# Substitutions in a nanobody against an SRPBCC family protein

The surface that this nanobody covers is a set of neighboring strands and their loops on an SRPBCC family protein from Paracoccaceae. It mixes hydrophobic side chains with exposed charged ones. All structures here are computed, as is every judgment of whether a substitution helps or harms binding.

Target: MKFSNRVDVALPADQLFEQLTDIPALERAAMKKGVVMHRLDSLPEKGAGMSWDVGFRLRGKPRQMIVDVARYEAPARIDYCGTSSGFELTLVLEFTALAPRRSRMATLLEIKPRTLGGRLLLQSARLGRANLDRRYDERIKSFLRDLESRAA

Starting nanobody: QVQLQESGGGLEQPGGSLRLSCATSGVFIEVITMGWYRQAPGKQRELVATFLGAGRIVYADFVEGRFTISRDNAKNTVYLQMNGLRPEDTAVYYCHARVIHRGTGLIGAYWGQGTQVTVSS

Computed backbone of the complex, before any changes:
């Protein structure tokens, strides 16, 4: 199951990339939303191989995921991979300069089942696909608006 | 019950070599990540090398091509070939694994007891 969108942002592409890869700020923002993150790597610089053990709640149930950065090409692209018991996730973020103070972020989220139960859940979710697509777009845009307000 | 058992540590001269191994035991588990961390006295534990999901490999920058991680999937065993050893490589080396427990679907994190690597100055 795939989700994608494109969002134009009133920031230079390199600045947008830097804000979206400000790891301490992302970790703090996640904790405010009740997401528990434990860093697993000790890399001195940002890059591929950054990794976290992530705990969160989904519809009231506790969930866990291992998240790692599979590809890191500043300032143009970053790929995240997430692994949980039922699912494997890939999130690709690409950044394109449109003008000196304007850029586009393209996102692609792919969700693959790891279990029969996960497969059945994704098949069920396709029945509400249009609603899920709308919520995905809204979540990405809301996140970016929050980011832009902090940059101001 | 998941258990990690390291072996292969010891004393070496600068420029020498060691091979560490770590076996993961347990029933109804799937190993997702498996690799090596180290901790020198007075320092924080730091990544050395690990397999991530989908078989990707990461090395810390300080490895500088001197160490090679490998695995035997049939034995749930990971190896670290350490070449060109330096005094600053002196540390306790720990095996770490993240596994999915099939019965619960929960992710567990497990550490071995560690194996000492000492490189004389």

Numbering runs sequentially along each chain and follows no antibody scheme. At the outset, the nanobody's CDR3 lies along target Q64, M65 and I66, its CDR2 meets target D68 and A70, and its CDR1 reaches target R114.

## R to V at position 98

This design is predicted to bind far better than the starting nanobody. In CDR3, R98 touches target I66, whereas V98 rests against both L40 and I66, a hydrophobic pair that plausibly suits a compact nonpolar side chain. CDR2 also gains contacts: binder G53 makes a backbone hydrogen bond to target D68, binder A54 meets target E88, and binder R56 forms a salt bridge with target D79. The design becomes the running best.

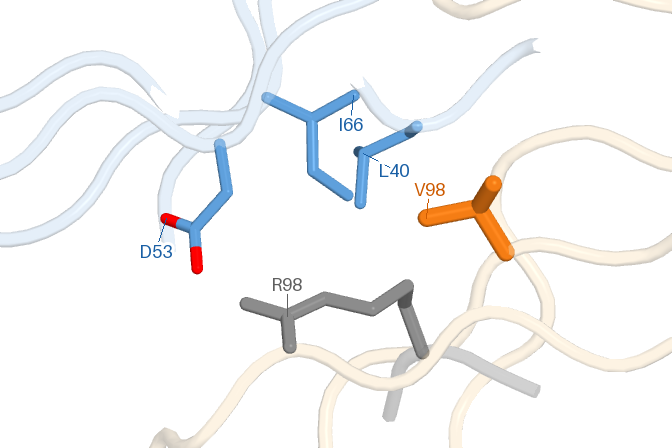
R to V at position 98 near target L40, D53 and I66, with the old side chain gray, the new one orange and target residues blue. In every panel, a dashed line is a polar contact in that particular model; the description keeps to bonds found in a majority of the models.

## G to D at position 103

The calculation favors this substitution, and it joins V98 in the running best. Neither residue at this CDR3 position makes steady contact with the target, although binder A54 now touches target C81. The contacts do not explain the gain, which may come indirectly from loop shape.

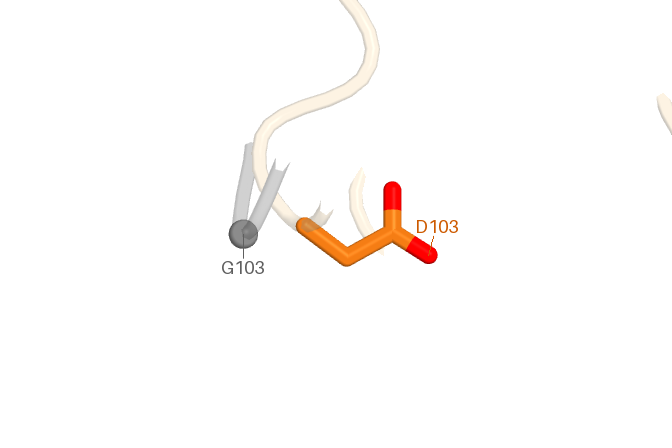
G to D at position 103, with no target residue close enough to be drawn.

## L to T at position 52

Predicted binding is far weaker, so leucine stays. In CDR2, L52 lies against target D68 and A70, but with threonine the model finds no reliable placement for the nanobody. The shorter, more polar side chain may fail to fill that space.

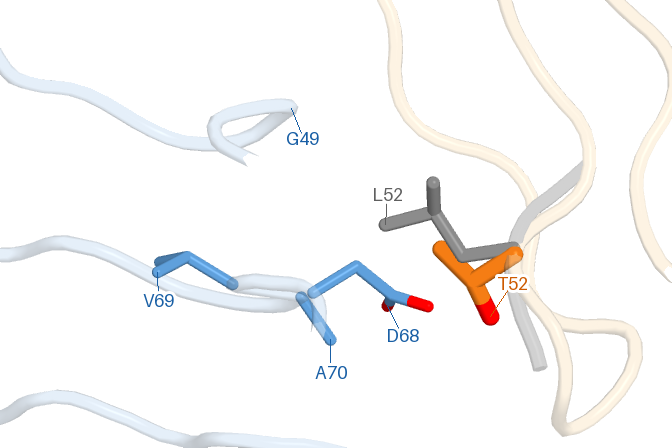
L to T at position 52, beside target G49, D68, V69 and A70.

## L to I at position 52 and I to F at position 107

By the model, this design is much less likely to bind, and it is set aside. Binder L52 covers target D68 and A70, while I107 in CDR3 nestles among target D53, Q64, M65 and I66. With both replaced, the complex has no dependable geometry. Both substitutions keep hydrophobicity and change shape, but neither can be blamed individually.

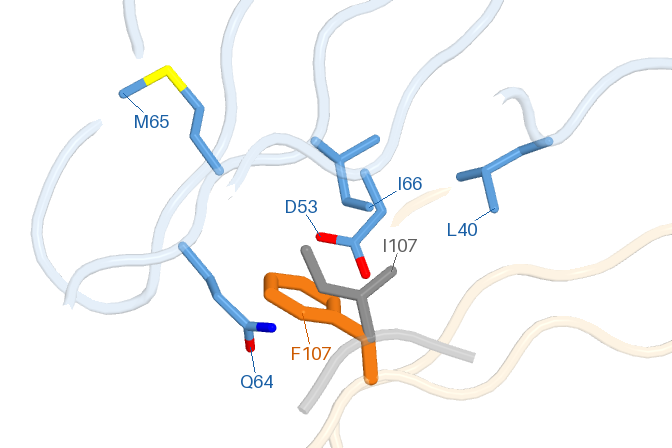
I to F at position 107, among target L40, D53, Q64, M65 and I66.

## V to T at position 98

Threonine is predicted to bind worse, and valine is retained. Of the two target residues that V98 touches, T98 keeps L40 but loses I66. Binder I100 also leaves target I66, and binder A54 leaves target C81. Threonine is close to valine in shape, so the likely cost is a hydroxyl replacing a methyl in hydrophobic surroundings.

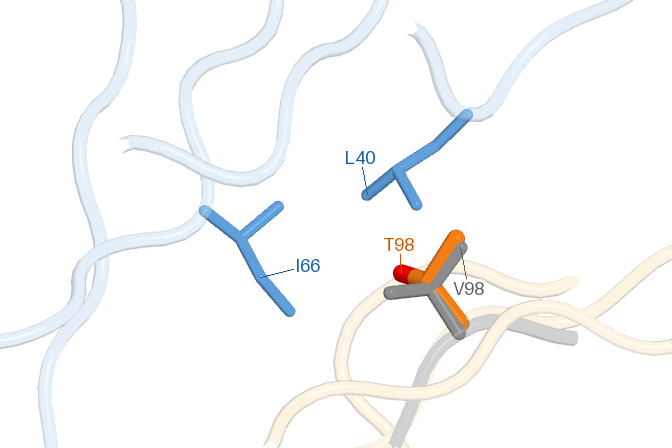
V to T at position 98, next to target L40 and I66.

## R to L at position 56

The calculation strongly disfavors this design, and the running best keeps its arginine. In CDR2, R56 lies across target A70 and C81 and ends in a salt bridge with D79. With leucine, the nanobody's placement becomes uncertain. Leucine offers a nonpolar surface but probably lacks the reach and charge needed here.

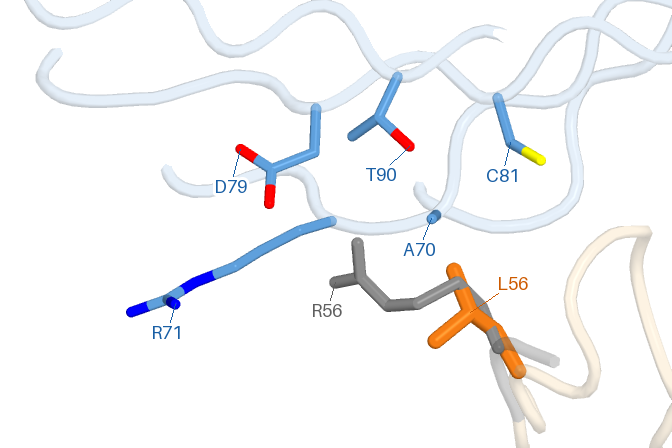
R to L at position 56, near target A70, R71, D79, C81 and T90.

## V to R at position 98

Restoring the original arginine gives what is expected to be a much weaker binder, so V98 stays. Like valine, R98 touches target L40 and I66, and it adds a hydrogen bond to S51 and a salt bridge with D68. Binder I100 also reaches target S85.

CDR2, however, loses contacts: binder L52 with target A70, binder A54 with target E88, and the salt bridge from binder R56 to target D79. The long side chain seems to unsettle CDR2, showing how attractive local bonds can accompany a poorer interface overall.

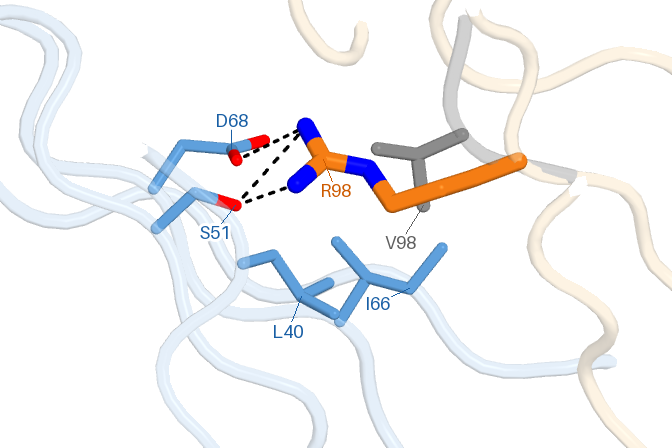
V to R at position 98, with target L40, S51, I66 and D68.

## L to H at position 52

With histidine, the nanobody is predicted to bind far worse, and the substitution is dropped. Where L52 sits against target D68 and A70, H52 yields no trustworthy arrangement of the two proteins. A flat, polar ring is probably a poor match for the space leucine occupies.

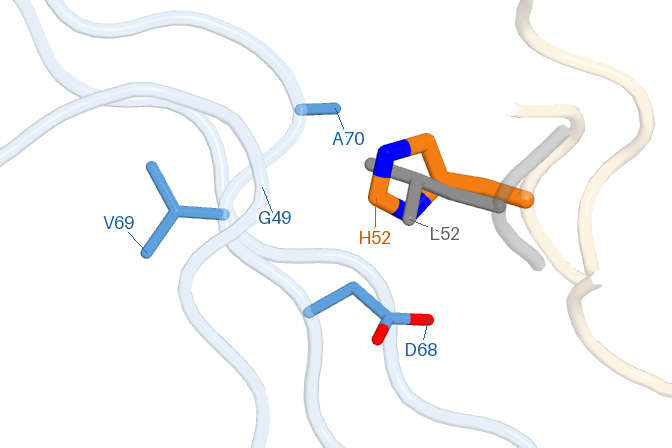
L to H at position 52, beside target G49, D68, V69 and A70.

## L to F at position 52

This design is far less likely to bind, by the model, and L52 remains. F52 keeps leucine's contact with target D68 but trades A70 for G49. Elsewhere, binder A54, I100 and W111 part from target C81, I66 and S42, respectively. Hydrophobicity alone seems insufficient, and the larger ring may shift how the whole nanobody sits.

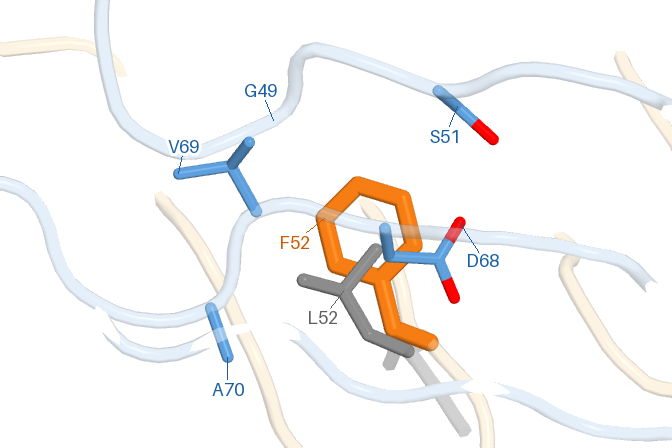
L to F at position 52, near target G49, S51, D68, V69 and A70.

## I to W at position 107

Tryptophan is heavily disfavored by the calculation and is not kept. Binder I107 fits against target D53, Q64, M65 and I66, whereas the W107 design cannot be positioned with confidence. The site may be too tight for an aromatic ring, which would also fit the earlier design containing F107.

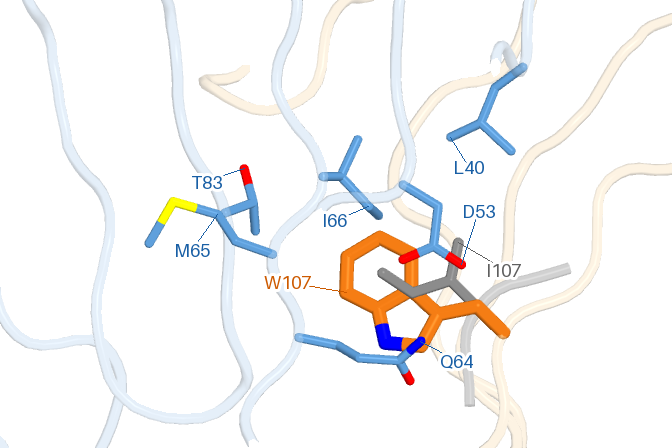
I to W at position 107, laid onto the earlier design's pose, with target L40, D53, Q64, M65, I66 and T83.

## I to Y at position 32

Predicted binding falls sharply, leaving the running best unchanged. In CDR1, Y32 preserves isoleucine's contacts with target I66 and T83 and adds a hydrogen bond to T83. Yet binder A54 loses its packing and backbone hydrogen bond with target E88, and binder I100 loses target S84. The bulky ring may push the neighboring loops away.

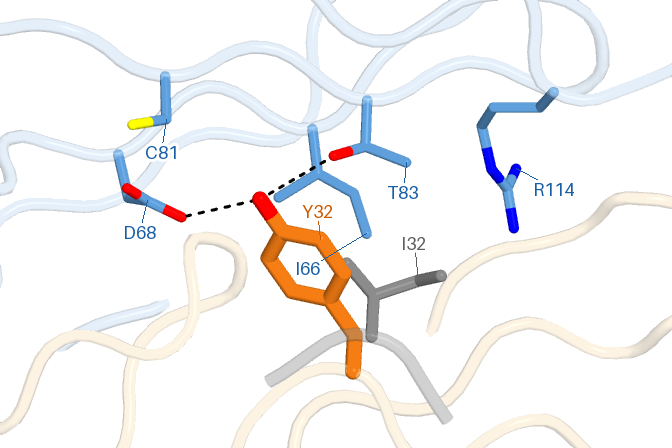
I to Y at position 32, near target I66, D68, C81, T83 and R114.

## H to K at position 96

The lysine design is expected to be a far weaker binder, so histidine stays. At the base of CDR3, H96 hydrogen-bonds to the backbone of target L40. K96 keeps that bond and also leans on L40, so the local contacts do not explain the drop. The losses are farther off, where binder A54 releases target E88 and binder I100 leaves target I66.

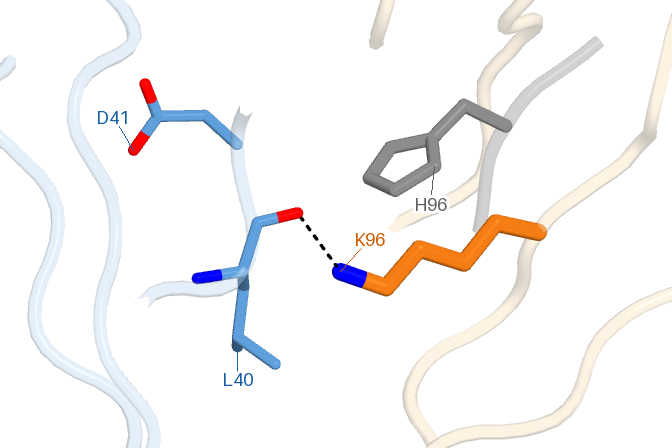
H to K at position 96, next to target L40 and D41.

## G to W at position 53

The model rates this design much less likely to bind, and glycine is kept. Binder G53 hydrogen-bonds through its backbone to target D68, while tryptophan leaves the binding mode unresolved. Having no side chain probably lets CDR2 approach closely, which a large ring would obstruct.

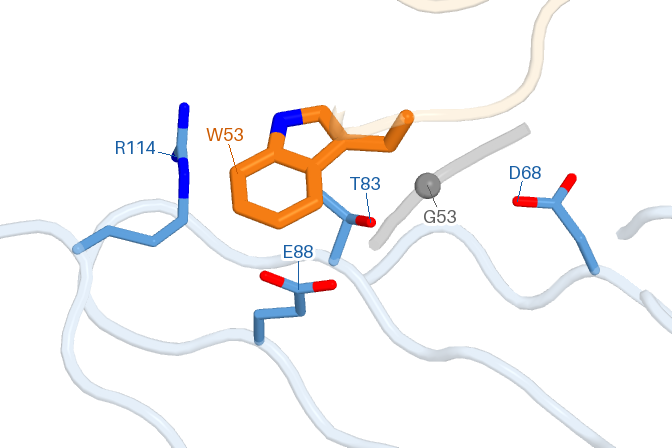
G to W at position 53, among target D68, T83, E88 and R114.

## I to P at position 32 and L to M at position 106

Together these substitutions are predicted to bind better, and both enter the running best. Binder P32 touches target I66 and T83 as isoleucine does, and M106 in CDR3, like leucine, only grazes target Q64. Binder A54 loses target C81. The contacts do not account for the gain. Proline might stiffen CDR1, but neither substitution is tested alone, so neither can take the credit.

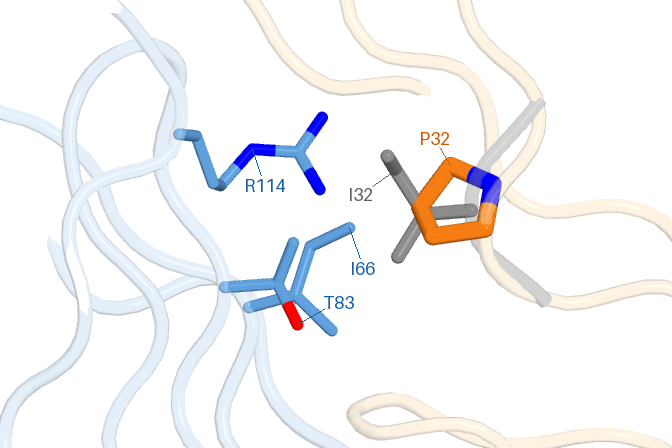
I to P at position 32, near target I66, T83 and R114.

## M to E at position 106

Predicted binding is essentially unchanged, and the running best keeps methionine. Binder M106 and E106 both just brush target Q64. With so little contact, the position appears to accept either a nonpolar or an acidic side chain.

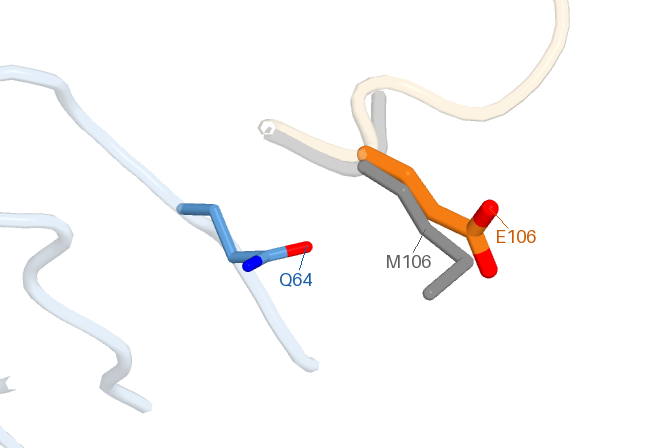
M to E at position 106, beside target Q64.

## L to D at position 52

Aspartate is predicted to bind far worse and is discarded. In place of leucine's contacts with target D68 and A70, the model offers no convincing complex. Binder D52 would remove nonpolar surface and bring a negative charge close to target D68, and both effects are likely to be costly.

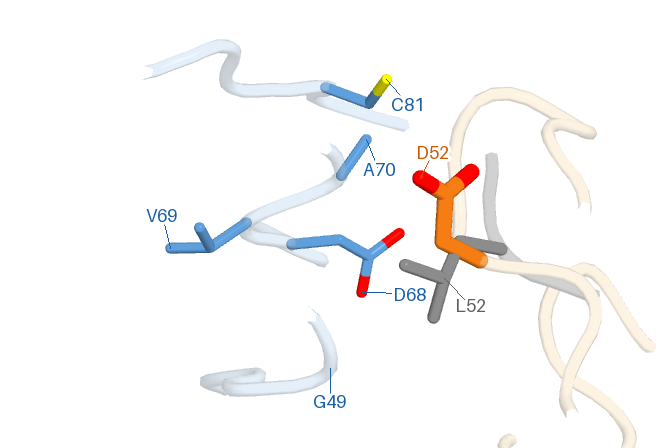
L to D at position 52, laid onto the earlier design's pose, with target G49, D68, V69, A70 and C81.

## T to D at position 33 and G to R at position 105

The calculation strongly disfavors this pair, and neither is carried forward. In CDR1, T33 makes only slight contact with target D68, whereas D33 puts a like charge beside it. In CDR3, G105 skims target Q64 and R105 skims target S85 instead. Repulsion from D68 is a plausible cause, though the two effects cannot be separated.

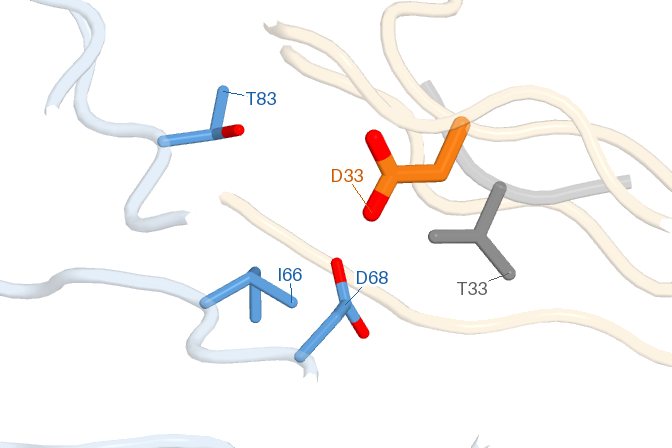
T to D at position 33, near target I66, D68 and T83.

## What this target wants from a binder

The best design overall carries P32, V98, D103 and M106. It is predicted to bind far better than the starting nanobody, and its modelled interface is confident.

Final nanobody: QVQLQESGGGLEQPGGSLRLSCATSGVFIEVPTMGWYRQAPGKQRELVATFLGAGRIVYADFVEGRFTISRDNAKNTVYLQMNGLRPEDTAVYYCHAVVIHRDTGMIGAYWGQGTQVTVSS

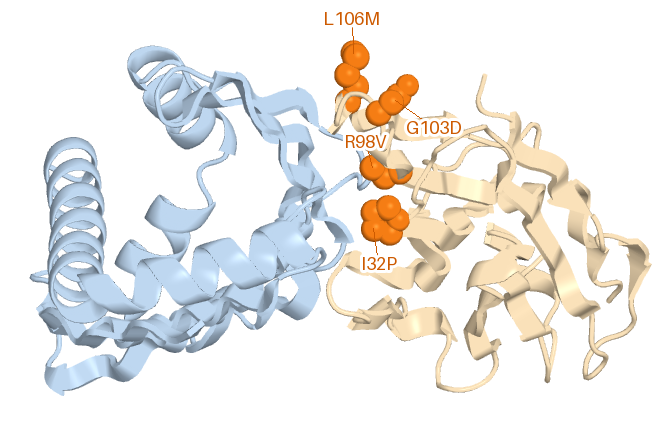
The whole final complex, with the target pale blue, the binder pale orange and the side chains that differ from the start as orange spheres.

The predictions favor compact nonpolar side chains over target L40 and I66, with valine at binder position 98 and isoleucine at 107, supported by binder I100 and P32. In CDR2, they favor leucine at 52 against target D68 and A70, glycine at 53 for a close backbone approach, and arginine at 56 to pair with target D79. Histidine is preferred to lysine at binder position 96.

Around this core, binder E30 pairs with target R114, binder A54 holds target E88, and framework Y37, L47 and W111 meet the target loop at S42 and L43, though none of these is varied. Binder position 106 appears tolerant, and D103 is favored without steady target contact.

The predictions argue against large aromatic rings at binder positions 32, 52, 53 and 107, against polar or charged residues at 52 and 98, and probably against added negative charge near target D68. They also caution against accepting a new hydrogen bond or salt bridge when contacts elsewhere in the interface are lost along with it.